# Side-chain preferences of a nanobody against a Fulvivirga DUF2141 protein

The target is a DUF2141 domain-containing protein from Fulvivirga: MKTILFILALAVAVAAKAQDTFSLTVEVKGTFSNKGELKAALFNNSADYLKNPYKAIAINLETEENHSVVFEDLPAGEYAISVIHDANKNGKLDFGNMGPTEAYGFSNNPPSMYGPAEYAKAKLDLTQDLTITITIQ

The starting nanobody, numbered sequentially rather than by an antibody scheme, is: EVQLQESGGGLVQAGGSLRLSCAASGSIFFIFLQGWYRQAPGKQREVVAVITSQGIKAYVDSVKGRFTISRDNAKNTVYLQMNSLKPEDTAVYYCNVIIWGFFFRSEWGKGTLVTVSS

Co-folded model of the target and the binder:
Amino acid sequence: MKTILFILALAVAVAAKAQDTFSLTVEVKGTFSNKGELKAALFNNSADYLKNPYKAIAINLETEENHSVVFEDLPAGEYAISVIHDANKNGKLDFGNMGPTEAYGFSNNPPSMYGPAEYAKAKLDLTQDLTITITIQ
Amino acid sequence: EVQLQESGGGLVQAGGSLRLSCAASGSIFFIFLQGWYRQAPGKQREVVAVITSQGIKAYVDSVKGRFTISRDNAKNTVYLQMNSLKPEDTAVYYCNVIIWGFFFRSEWGKGTLVTVSS
């Protein structure tokens, strides 16, 4: 009697946990070389946007053939993604008069603007596994 | 860590001029965007002027033709030349920098008070 009730309660708890996280795959288009890294940052609220990423992933384009990044174990909710192609990896100051050496993009590919996209234009709702395309330029 | 220090604020009569400076120091890797923002009493902080890493400038309509943003890359300093000042320009002026690292990160100065008297 007690053992059967314990098994049923455990089964309900397991079932409740099995469906509460999702993956977000980001396919990146517009890389202009296989040099350097793709750096992707995932933000999960407006207050932390461009301050404290929830998750961050880099891939080395010199050793990785695909230009996609997967964020795992994400609760349902709002997210925004920034992507930078850091082709130089030199870490030096670049005030932008040296020609394009970095390209970037944001989720939803908002129209060209001076500066990073606003959170409201970059945010997406994650309610299931999702694949998006970010075009960098 | 990047630190921003504003200077050049103060009291000026309407029609006068001020030049604000924002010196950046610390570990500076890649500065993507720099700007000036202001906050008047009881109002939200608003953009005044921005300058991109490629030197493209943009201004809010209320300051166009009166304010000029510029940058000295050798000194890591950005300036705001404010001419034909009006009492409506009275605010705390903040310097902002967007740093390009793993992601874009925003850093703010502590602000400098500009008071324009009639």

All structures and outcomes here are computed predictions, untested by experiment.

## CDR1 and its neighbouring loops

The first variant is L33F/S53A/S106W. Binder Leu33 grazes target Gly115 and Pro116, binder Ser53 grazes target Gly96 and Asn97, and binder Ser106 shares a backbone hydrogen bond with target Leu50. Predicted binding after these swaps is weaker, so the starting design remains the parent, the best design so far. No reliable pose emerges, perhaps because the added rings crowd the interface.

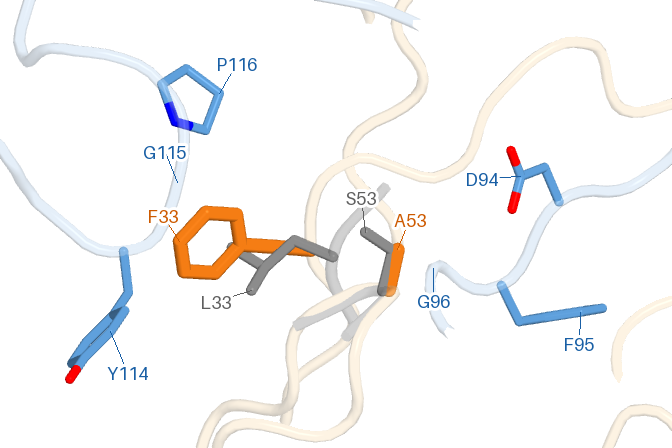
S53A and L33F overlaid on the parent's pose near target Gly96 and Pro116, with old side chains gray, new ones orange and target residues blue. Dashes in these pictures mark polar contacts in a single prediction; the text counts only contacts that most of the models share.

F29H/L33K/F104Y changes Leu33 again, along with binder Phe29, which rests on target Gly91, and binder Phe104, which sits among target Ile84, Tyr104, Phe106 and Pro116. The model suggests that affinity is lower than before. The complex is uncertain, but adding polar groups at largely nonpolar contacts is a plausible cost.

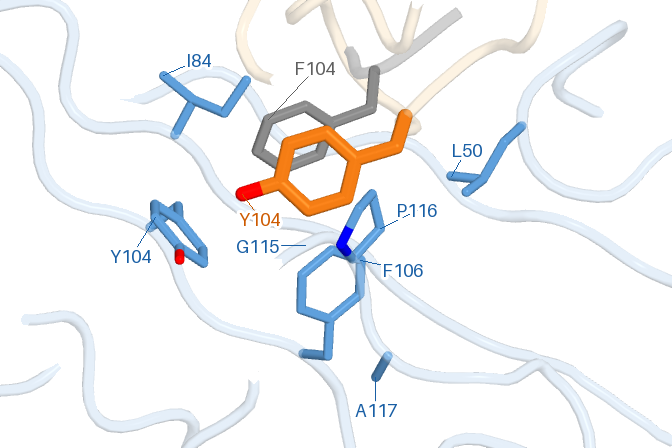
F104Y overlaid on the parent's pose among target Ile84, Tyr104, Phe106 and Pro116.

F30N/W100G removes two aromatic side chains. Binder Phe30 brushes target Lys92 and Leu93, while Trp100 in CDR3 lies against target Ile84, Glu102 and Tyr104. For predicted binding the pair is beneficial, and it is carried forward. The nanobody shifts: its Asn30 meets target Lys92, and its Phe104 reaches target Leu93, which binder Gly100 only skims. Shedding bulk may let the loops settle better, though neither swap is tested alone.

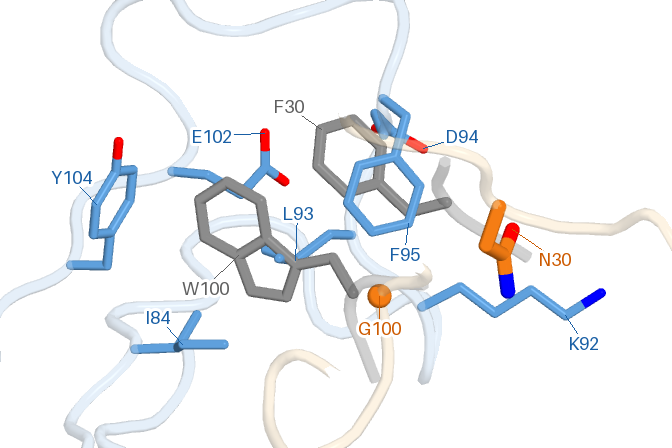
W100G and F30N beside target Ile84, Lys92, Leu93 and Tyr104.

## CDR3 and the CDR2 flank

In N30D/V50T/F102Y, the replaced residues contact target Lys92, Tyr114, and Lys39 with Ala56 to Ala58, respectively. The computed outcome is a large loss of binding. Without a dependable pose, the contacts cannot show which swap is responsible.

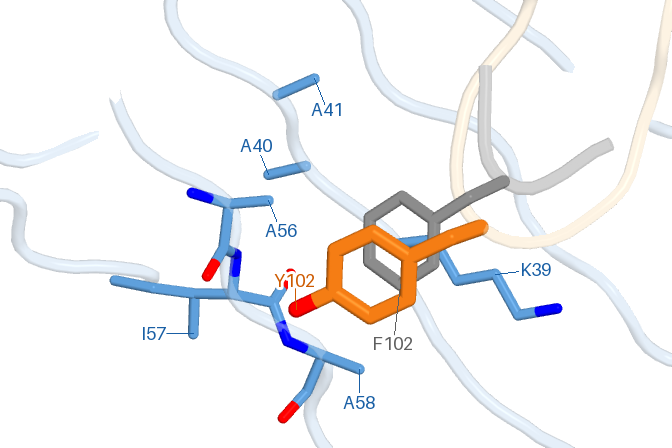
F102Y beside target Lys39, Ala56, Ile57 and Ala58.

I31L/F104Y alters binder Ile31, now without a stable contact, and binder Phe104, surrounded by target Ile84, Leu93, Tyr104, Phe106 and Pro116. Modelled binding afterwards is much weaker, and the nanobody cannot be placed reliably. Both variants containing F104Y fare poorly, suggesting that this hydrophobic pocket does not readily bury a hydroxyl.

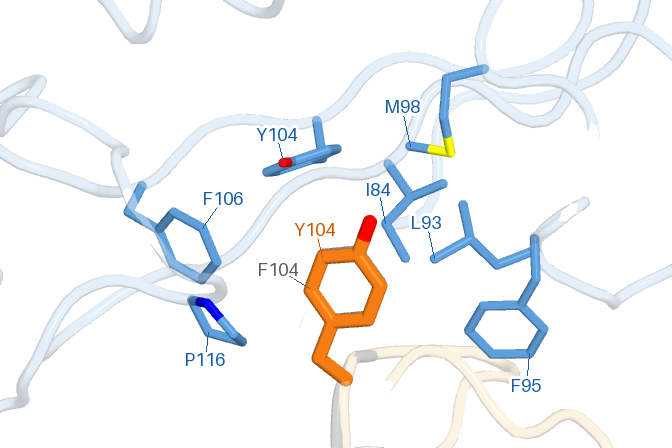
F104Y among target Ile84, Leu93, Tyr104 and Phe106.

I99T/G100L/F104W enlarges the same pocket residue and changes binder Ile99, which has no steady partner, and Gly100, which skims target Leu93. The model puts affinity far below the parent's and finds no convincing pose. Tryptophan may overfill the pocket, and leucine may restrict a loop that glycine leaves flexible.

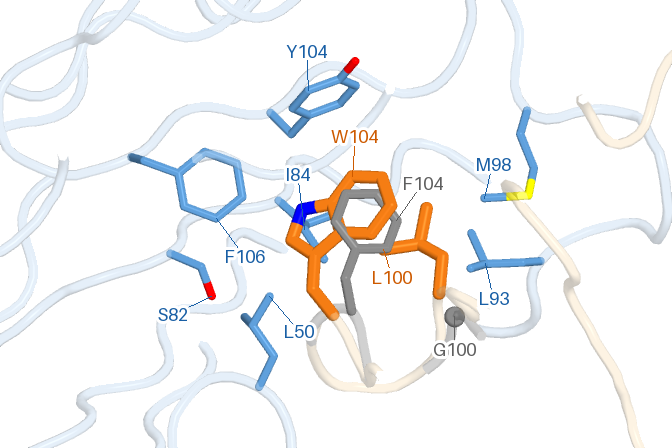
F104W and G100L near target Ile84, Leu93 and Phe106.

A58K/I99G/R105H replaces Ala58 in CDR2, which touches target Tyr114, and two CDR3 residues: the unengaged Ile99, and Arg105, which grazes target Leu50 and Lys51. The swaps are predicted to benefit binding, and this variant becomes the parent. Binder Lys58 keeps the Tyr114 contact and hydrogen-bonds to the backbone of target Met113. Binder His105 bonds to the backbone of target Leu50 and rests on Lys51, while binder Gly99 brushes target Phe95. Target Glu118 gains a contact with framework Tyr37 and a salt bridge with framework Arg45. The added polar anchors probably contribute together.

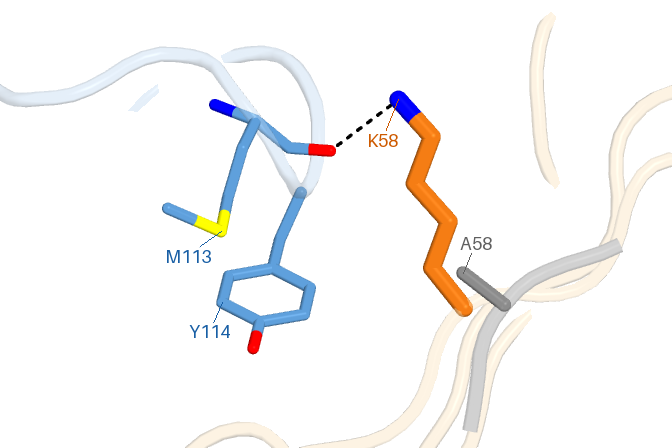
A58K beside target Met113 and Tyr114.

## The CDR3 tip and its surroundings

I98V/F104I/S106Q changes binder Ile98, on target Pro116; binder Phe104, whose pocket now includes target Phe95; and binder Ser106, bonded to target Leu50. The predicted outcome is a loss of binding. Binder Val98 and Gln106 preserve their predecessors' contacts, but Ile104, while gaining target Leu50, loses Leu93, Phe95 and Pro116. The smaller side chain probably fills the pocket less completely.

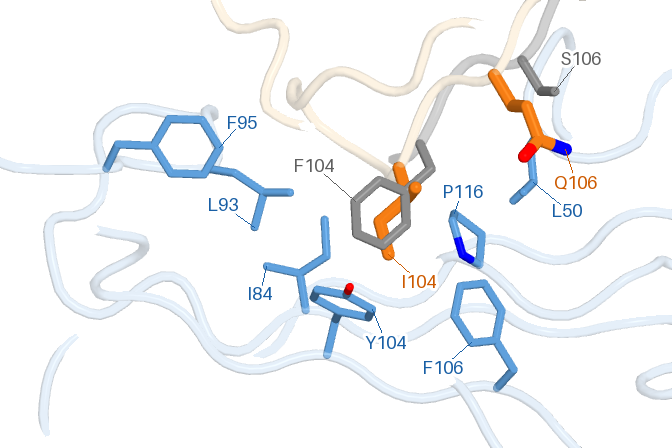
F104I and S106Q near target Leu50, Ile84, Leu93 and Pro116.

Y59W/F103W/S106W introduces three tryptophans. Binder Tyr59 and Ser106 bond through their backbones to target Tyr114 and Leu50, respectively, and binder Phe103 nestles among target Ala41, Phe43, Leu50, Lys51 and Pro53. Binding after these swaps is expected to be much weaker. No trustworthy pose results, possibly because indole rings are too large for these sites.

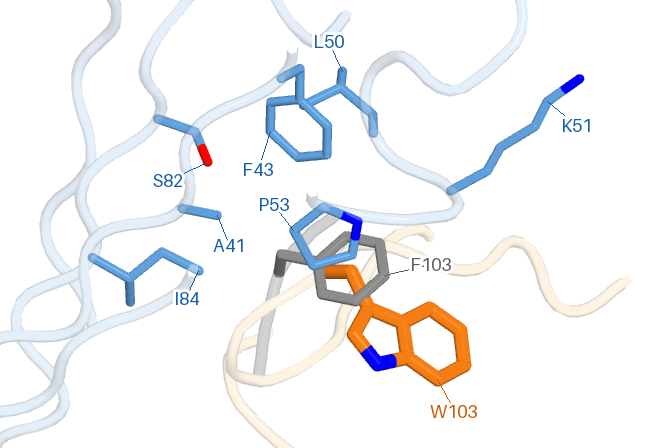
F103W among target Ala41, Phe43, Leu50 and Pro53.

In I31L/G101N/F102L, binder Ile31 lightly touches target Phe95, and binder Gly101 skirts target Ile84, Gly91 and Leu93. Binder Phe102 covers target Lys39 and Ala56 to Ala58. The model suggests that the swaps leave affinity far lower. In a shifted pose, binder Leu31 engages target Phe95 and Asn101 makes a backbone hydrogen bond to target Lys39, but Leu102 retains only target Lys39 and Ala56. Binder Phe32 also leaves target Phe95 and Pro116. Losing glycine may strain the turn, although the contacts do not settle the cause.

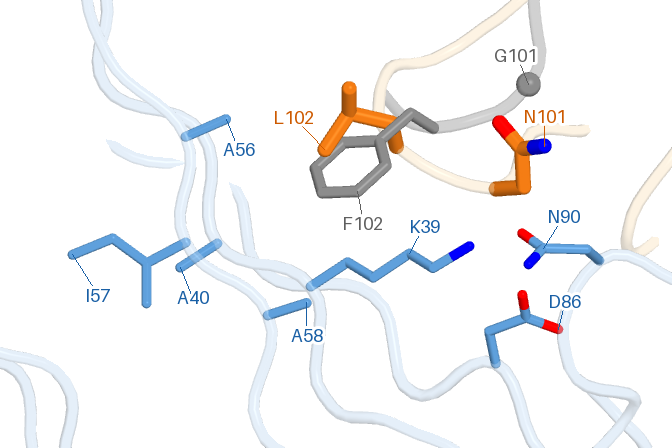
F102L and G101N near target Lys39, Ala56 and Asp86.

## Around target Phe95, Pro116 and Leu50

F32S/F103Y changes binder Phe32, which contacts target Phe95, Tyr104 and Pro116, and binder Phe103, in the pocket by target Phe43. For modelled binding the pair is detrimental. Binder Ser32 and Tyr103 hydrogen-bond to the backbones of target Leu93 and Lys51, respectively, yet binder Lys58 loses its bond to target Met113 and binder Tyr37 leaves target Glu118. The new bonds may not repay the cost of burying the tyrosine hydroxyl.

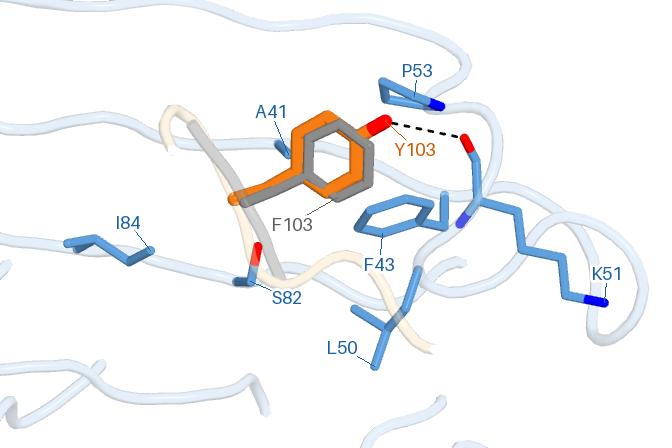
F103Y among target Phe43, Leu50, Lys51 and Pro53.

K58L/I98H replaces binder Lys58, which engages target Met113 and Tyr114, and binder Ile98, on target Pro116. The computed result is a loss of binding. Both new residues keep those neighbours, but leucine cannot make lysine's hydrogen bond, and the pose moves, drawing binder Phe32 off target Phe95 and Pro116. Either effect could account for the decline.

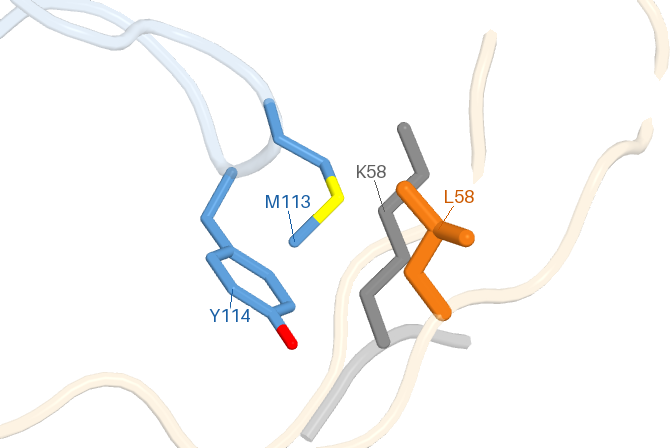
K58L beside target Met113 and Tyr114.

N30Q/F32D/F104R alters three binder residues that touch target Phe95, with Phe32 and Phe104 also meeting target Tyr104 and Pro116. Predicted binding is much weaker, and no credible pose remains. Placing arginine's charge in a hydrophobic pocket is the likeliest cause.

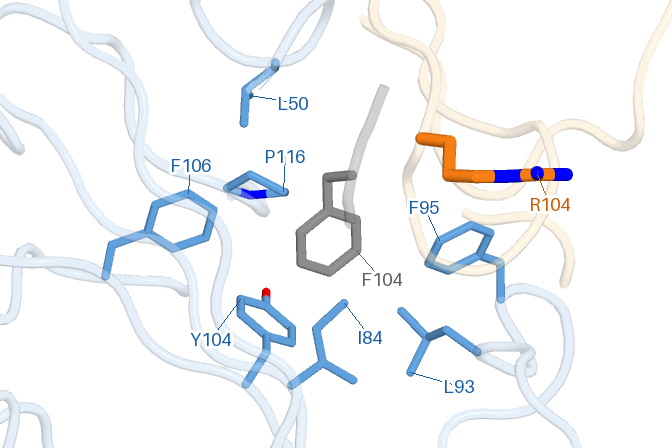
F104R overlaid on the parent's pose among target Ile84, Leu93, Tyr104 and Phe106.

F32S/I98V/F102D revisits binder Phe32 and Ile98, both against target Pro116, and binder Phe102, across target Lys39 and Ala56 to Ala58. The model suggests higher affinity than before, and all three swaps enter the parent. Binder Ser32 bonds to the backbone of target Leu93 and lies against Phe95, while binder Val98 and Asp102 make only glancing contacts. As the pose shifts, binder Thr52 meets target Phe95, Asn96 meets target Pro116, and the Gly101 backbone bonds to target Lys39, although the hydrogen bonds from binder Lys58 and Tyr59 disappear. Smaller side chains may permit a better overall fit. Because F32S and I98V also occur in poorer variants, suspicion there falls more on their companions, notably F103Y and F104I.

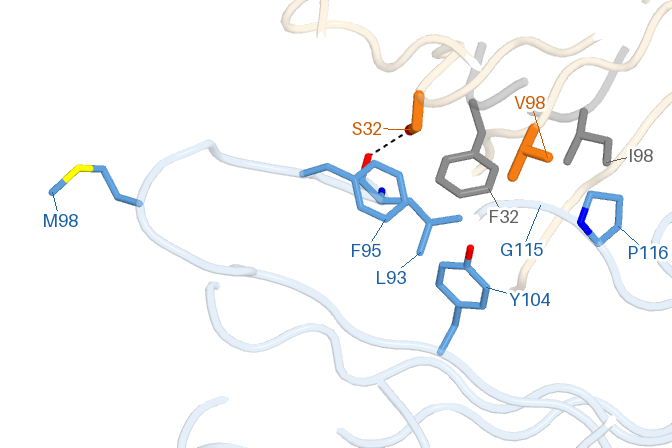
F32S and I98V near target Leu93, Phe95 and Pro116.

## The target loop around Lys92

G100E/F103V changes binder Gly100, which skims target Gly91 to Leu93, and binder Phe103, still in its pocket by target Phe43. The predicted outcome is a large loss of binding. Binder Glu100 forms a salt bridge with target Lys92, but Val103 reaches only target Ala41, and binder Gly101 loses its bond to target Lys39. The salt bridge apparently cannot compensate for a mostly vacated pocket.

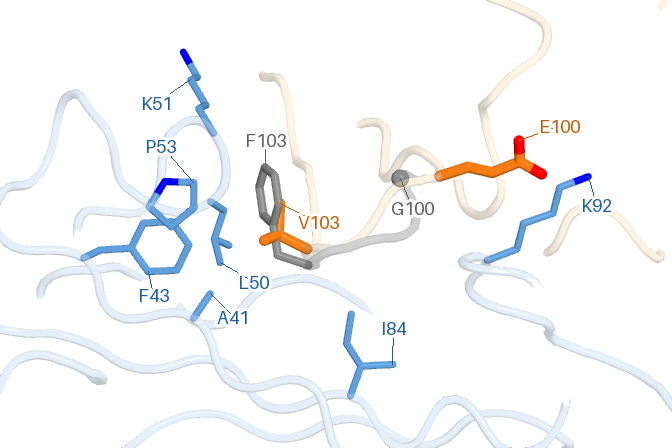
F103V and G100E near target Ala41, Phe43, Leu50 and Lys92.

S32D/Y59S replaces binder Ser32, which engages target Leu93 and Phe95, and binder Tyr59, now without a lasting contact. For predicted binding the pair is roughly neutral, and the parent is retained. Binder Asp32 keeps the hydrogen bond to target Leu93 while trading Phe95 for Lys92, and binder Ser59 grazes target Met113. Position 32 seems to tolerate an acid, perhaps helped by the nearby lysine.

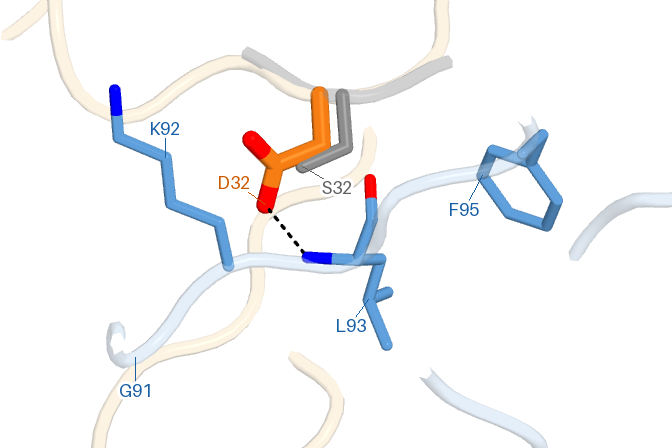
S32D beside target Lys92, Leu93 and Phe95.

## The interface as a whole

The best design combines F30N/F32S/A58K/I98V/I99G/W100G/F102D/R105H and is predicted to bind far better than the start, with a confidently modelled interface.

Its sequence is: EVQLQESGGGLVQAGGSLRLSCAASGSIFNISLQGWYRQAPGKQREVVAVITSQGIKKYVDSVKGRFTISRDNAKNTVYLQMNSLKPEDTAVYYCNVVGGGDFFHSEWGKGTLVTVSS

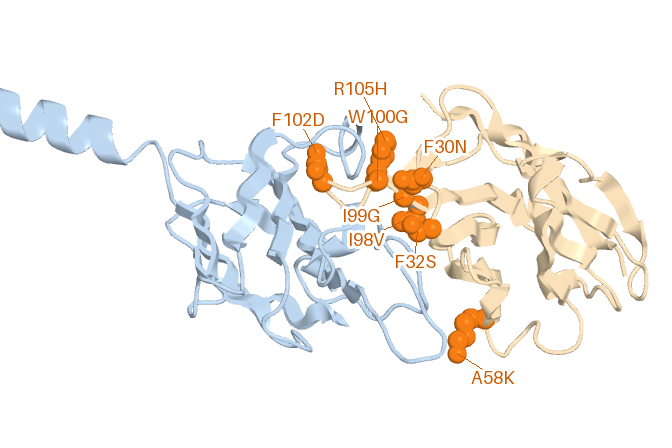
The whole final complex, with the target pale blue, the binder pale orange and side chains that differ from the start as orange spheres.

The predictions favor phenylalanine at binder positions 103 and 104. The first fills the pocket of target Ala41, Phe43, Leu50 and Pro53, and the second that of target Ile84, Leu93, Tyr104, Phe106 and Pro116. Every variant making either ring larger, smaller or more polar fares worse, although always alongside other swaps.

Around this core, the favored design uses backbone hydrogen bonds from binder Gly101 and Ser106 to target Lys39 and Leu50, a salt bridge from binder Arg45 to target Glu118, and binder Val50 and Lys58 against target Tyr114. Small or polar residues suit binder positions 30, 32 and 102, and glycine suits 99 to 101, at least in these combinations. The predictions therefore argue against crowding the surrounding loops with bulky aromatics, and against giving up either central phenylalanine for a new polar contact.